# Designing a minibinder against a putative quinol monooxygenase

Our target is a putative quinol monooxygenase from Bacillaceae.

Target sequence: MHMVHVAIHVKEEFITPFKEAIKENASHSIQEEGVIAFDVLQDQEDNKRFTLVEIYKTPQDQKRHRETDHFLRFKSVIPQMLAEPYTIQTFDRIFSGIPRT

Starting binder: SKAAKKAIDMLRVEFLLLIRRVSKKLGVSDKKTNKYLAIANKEFNKAGLKSAKEAKALIAKIKKLLKKKGLDLSKYQ

Every structure and every change in binding we discuss is a computer prediction, with no laboratory measurement behind it.

## 1. R21→Y

We begin with R21→Y in the binder's first helix, and predicted affinity decreases sharply. The arginine forms a salt bridge with target E20, which a neutral tyrosine cannot reproduce. The variant has no reliable placement on the target, so we cannot separate the lost charge from the added ring.

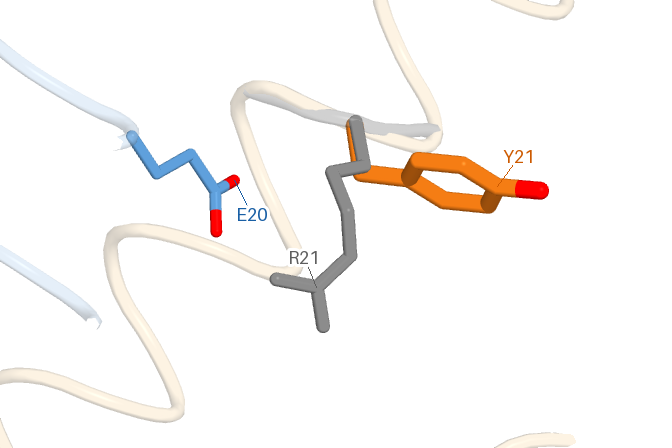
R21→Y is overlaid on the earlier pose near target E20, with the old side chain gray, the new one orange and target residues blue. Throughout, dashed lines are the polar contacts of just the one model drawn; only those that persist from model to model count as bonds in the text.

## 2. E14→A

Next, E14→A in helix 1 ranks higher and becomes the incumbent, our best design so far. Neither side chain touches the target consistently, and binder L17 even loses its contact with target P17. The contacts don't explain the gain, though alanine's preference for helices may contribute.

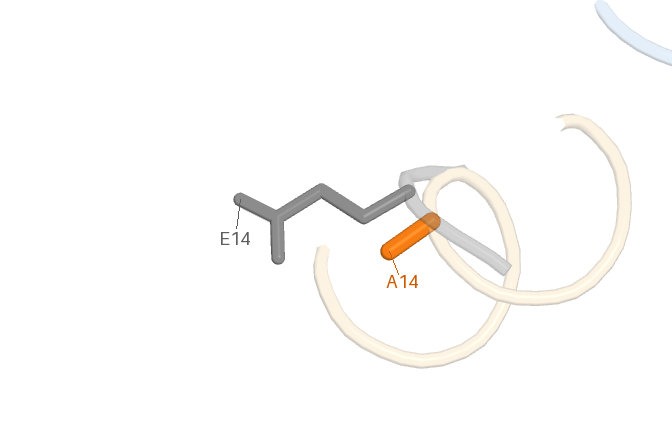
E14→A is shown with no target residue near enough to draw.

## 3. D9→A

With D9→A, the design ranks far lower. This helix 1 aspartate pairs with the positive charge of target K11 and rests against target F14 and Q80. Alanine offers neither the charge nor the reach, a plausible reason why the binding mode becomes uncertain.

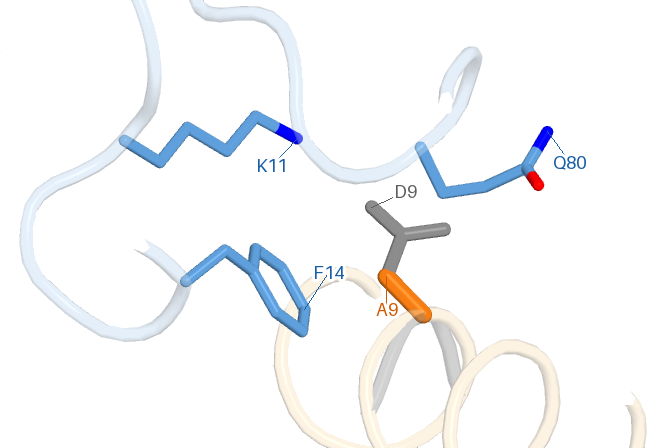
D9→A is overlaid on the earlier pose beside target K11, F14 and Q80.

## 4. M10→K and L65→I

Together, M10→K and L65→I bring a large increase in predicted affinity, and we carry both forward. In helix 1, lysine lies against target F14 just as methionine does, presumably using the hydrocarbon part of its side chain. Position 65, in helix 3, has no lasting target contact either way. The contacts leave the gain unexplained, and we cannot credit either substitution alone.

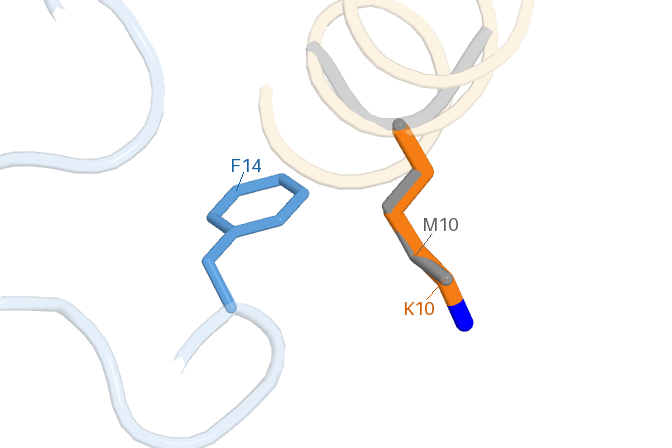
M10→K is shown beside target F14.

## 5. L17→F

Now take L17→F in helix 1: predicted affinity decreases steeply. Leucine touches target V77, while phenylalanine also reaches target P17, E20 and M81. Elsewhere, binder K10 meets target E13 and binder D30 leans on target R73. So broader contact need not mean a better fit, and the ring may be too bulky here.

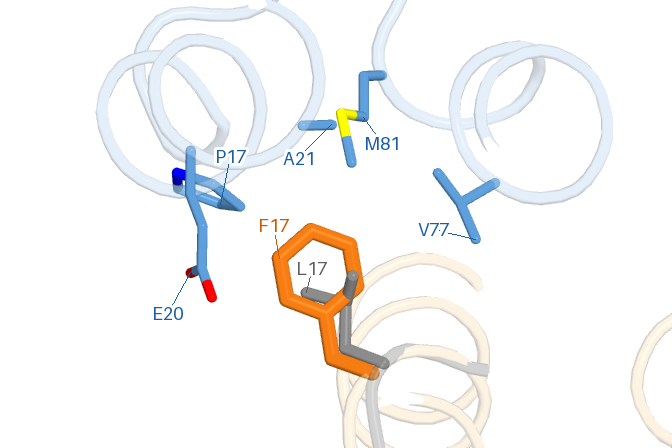
L17→F is shown among target P17, E20, A21, V77 and M81.

## 6. D9→S

The D9→S variant falls far below the incumbent, and its position on the target is unresolved. Serine can form hydrogen bonds, but it is short and uncharged. As with alanine, the likely cost is the salt bridge to target K11.

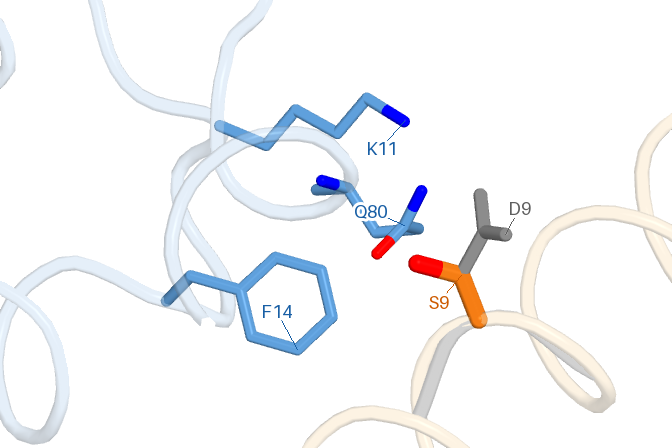
D9→S is overlaid on the earlier pose near target K11, F14 and Q80.

## 7. L17→Q

Substituting L17→Q also ranks much lower. Glutamine brings a polar amide to the spot where leucine meets the hydrophobic target V77, and no dependable complex emerges. Taken with phenylalanine, this suggests the site needs both leucine's nonpolar character and its modest size.

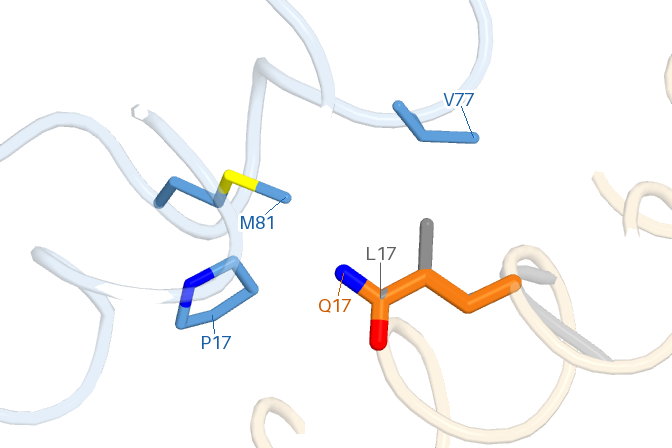
L17→Q is overlaid on the earlier pose by target P17, V77 and M81.

## 8. R20→F

R20→F, in helix 1, leaves predicted affinity essentially unchanged, so the incumbent stays. Arginine forms a salt bridge with target E24 and touches target V77 and R73, but that last neighbor is also positive. Phenylalanine lies against E24 and R73, shedding the repulsion along with the bridge and the V77 contact. Binder L17 picks up target P17, and binder L37 picks up V77. The gains and losses may simply cancel.

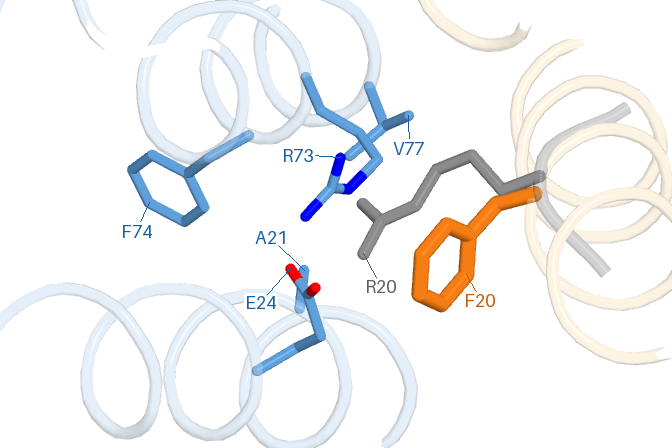
R20→F is shown with target A21, E24, R73, F74 and V77.

## 9. R12→K

For R12→K in helix 1, the decrease in predicted affinity is large. Arginine lies along target Q80 and hydrogen-bonds to it, whereas the lysine variant cannot be placed with confidence. The charge is the same, so arginine's reach and flat guanidinium group probably matter.

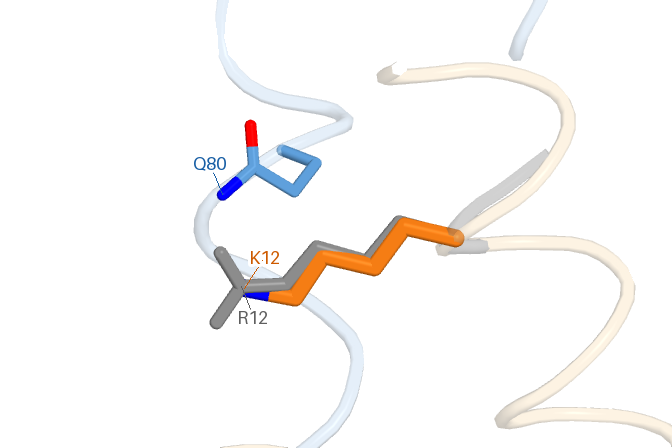
R12→K is shown beside target Q80.

## 10. K10→R and L37→S

Combining K10→R with L37→S ranks far lower. In the incumbent, binder K10 touches target F14, and binder L37, in helix 2, sits against target R73 and S76. The variant yields no trustworthy arrangement. Swapping leucine for a small polar residue looks the more disruptive change, but this pair cannot establish that.

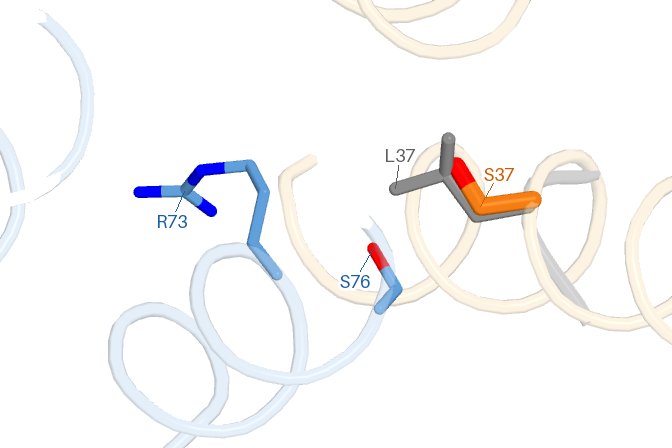
L37→S is overlaid on the earlier pose near target R73 and S76.

## 11. N41→Y

Further along helix 2 we try N41→Y, and predicted affinity decreases greatly. Asparagine hydrogen-bonds to the backbone of target S76, an interaction that depends on precise spacing. Tyrosine's hydroxyl sits at the end of a long, rigid side chain and probably cannot stand in. How this variant would dock is unclear.

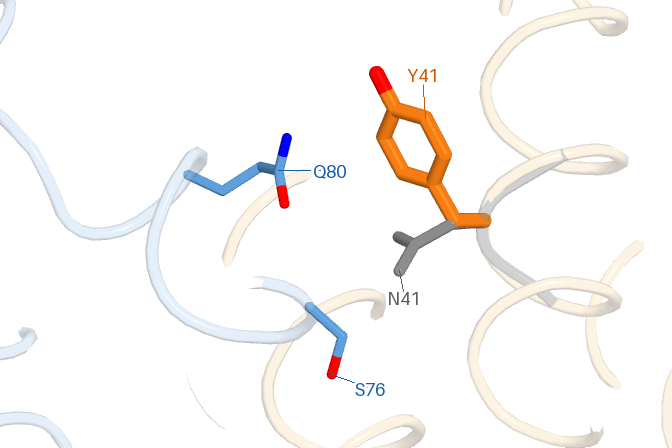
N41→Y is overlaid on the earlier pose by target S76 and Q80.

## 12. R20→M

With R20→M, predicted affinity increases, and we have a new incumbent. Methionine nestles against target E24, R73 and V77. Like phenylalanine, it gives up the salt bridge and removes the repulsion, but it keeps V77, perhaps because it can bend to fit.

The neighbors adjust too. Binder V13 and L17 gain contact with target P17, and binder R21 regains its bridge to target E20, which had lapsed in the previous incumbent. Binder N34 loses contact with target L72 and a hydrogen bond to the backbone of target R73.

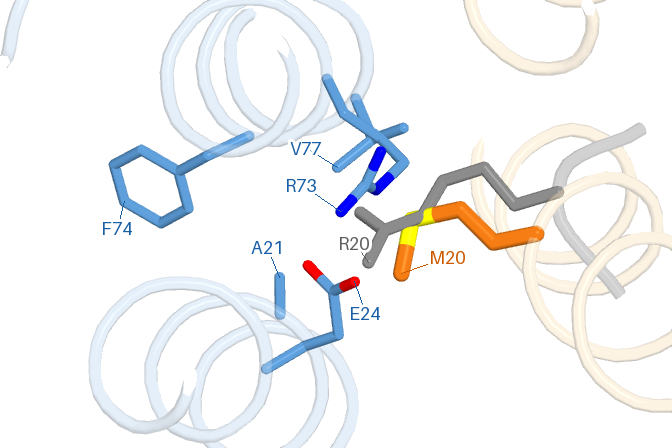
R20→M is shown among target A21, E24, R73, F74 and V77.

## 13. D9→S

On this new background, D9→S ranks lower, though this time we can read the contacts. Serine keeps target F14 and hydrogen-bonds to target Q80, while binder R12 loses its own bond to Q80. Binder N34 recovers its bond to the target R73 backbone. Apparently none of this makes up for the missing salt bridge with target K11.

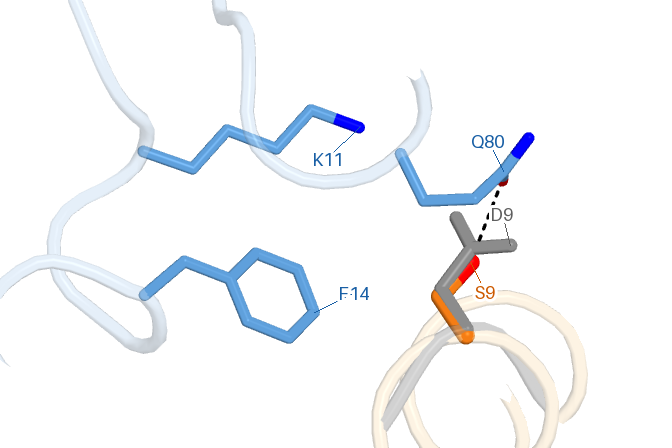
D9→S is shown with target K11, F14 and Q80.

## 14. L17→F and R21→T

Pairing L17→F with R21→T decreases predicted affinity. The ring again spreads across target P17, E20, V77 and M81, while threonine gives up the E20 bridge and finds no regular partner. Binder V13 loses target P17, and binder M20 loses target E24. Either substitution could be responsible.

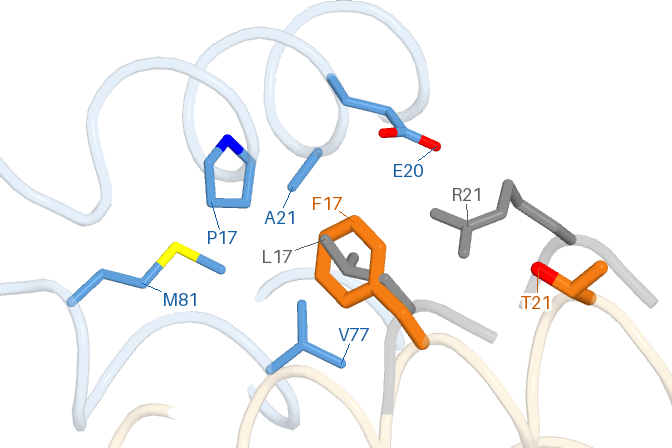
L17→F and R21→T are shown with target P17, E20, A21, V77 and M81.

## 15. R21→G

R21→G ranks below the incumbent as well. Glycine cannot bridge to target E20, and it tends to weaken helices. Binder V13 and M20 again slip off target P17 and E24 respectively, although binder N34 regains its bond to the target R73 backbone. Tyrosine, threonine and glycine all lack a positive charge, consistent with that charge helping to seat helix 1.

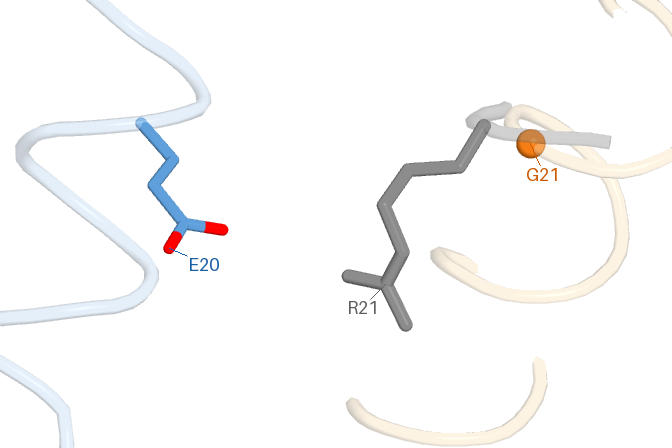
R21→G is shown beside target E20.

## 16. D9→E and R12→K

Here D9→E and R12→K both conserve charge, and the variant ranks much lower. Glutamate keeps the target K11 bridge and F14 contact, but leaves target Q80 and approaches the negative target E13. Lysine touches Q80 without a hydrogen bond. Since R12→K is costly alone on an earlier incumbent, we cannot tell how much glutamate adds.

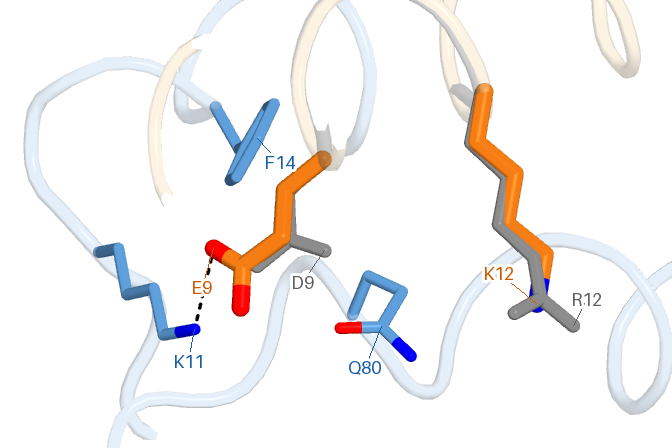
D9→E and R12→K are shown near target K11, F14 and Q80.

## 17. N34→D

In helix 2, N34→D produces a large decrease in predicted affinity. Asparagine hydrogen-bonds to the backbone of target D69 and touches target R73. Aspartate loses both interactions and puts a negative charge beside D69. Binder T33 now meets R73, while binder M20 lets go of it. Trading a hydrogen-bond donor for repulsion is the likely cause.

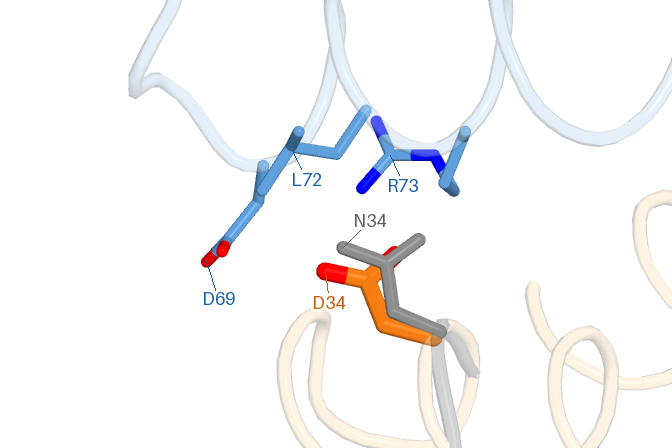
N34→D is shown with target D69, L72 and R73.

## 18. D9→S and N45→S

When D9→S is joined by N45→S, the design ranks far lower. Serine 9 again touches target F14 and bonds to target Q80, while the bridge to target K11 and binder R12's bond to Q80 disappear. The drop exceeds that of D9→S alone on this incumbent, suggesting that N45→S adds a cost. The contacts don't show why, since neither residue at this helix 2 position steadily engages the target.

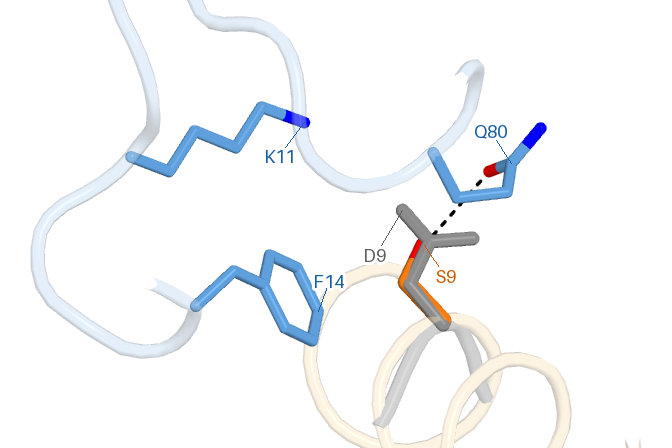
D9→S is shown beside target K11, F14 and Q80.

## 19. M20→Y

With M20→Y, predicted affinity decreases. Tyrosine touches target E24 and R73 and adds a hydrogen bond to E24, but loses target V77. Binder V13 also loses target P17, while binder N34 regains its bond to the target R73 backbone. Both rings tried here miss V77, suggesting that methionine's flexible fit is worth more than the extra bond.

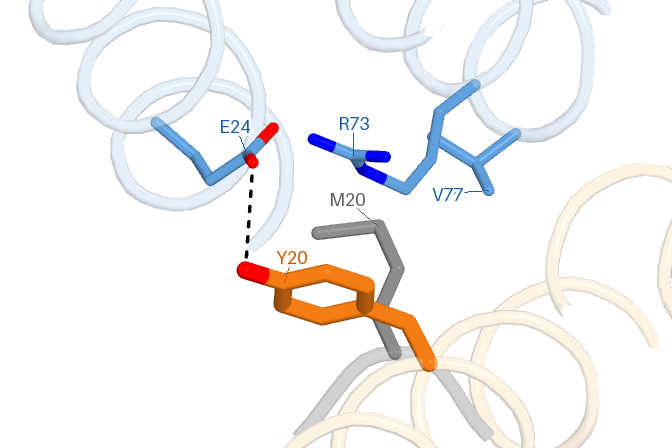
M20→Y is shown with target E24, R73 and V77.

## What the target wants

The best design is variant 12, which carries M10→K, E14→A, R20→M and L65→I. It ranks far higher than the start, and its interface is predicted with confidence.

Final binder: SKAAKKAIDKLRVAFLLLIMRVSKKLGVSDKKTNKYLAIANKEFNKAGLKSAKEAKALIAKIKKILKKKGLDLSKYQ

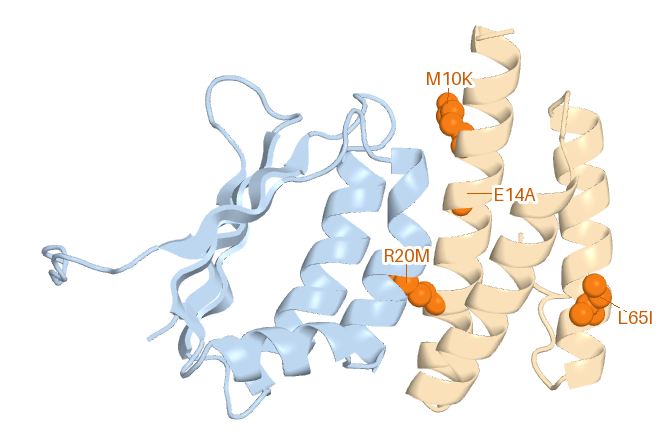
The final complex shows the target in pale blue and the binder in pale orange, with side chains that differ from the start as orange spheres.

On binder helix 1, the predictions favor a nonpolar center with polar anchors around it. Binder V13, L16 and L17 together cover target F14, P17, V77 and M81, and position 17 does best as leucine. Position 20 prefers flexible, neutral methionine against target E24, R73 and V77. The favored anchors are aspartate 9 for target K11, arginine 12 for target Q80 and arginine 21 for target E20.

On helix 2, they favor keeping asparagines 34 and 41, which bond to the target backbone at D69 and S76. Binder L37 rests on target R73 and V77, and binder D30 bridges to R73, though neither is tested alone. Binder A14 is favored without direct contact, and K10 and I65 are supported only as a pair.

The predictions argue against aromatic rings at binder positions 17, 21 and 41, a polar residue at 17, lysine at 12 and a negative charge at 34. Above all, they favor preserving the anchors and fitting each side chain to its space over simply adding contacts.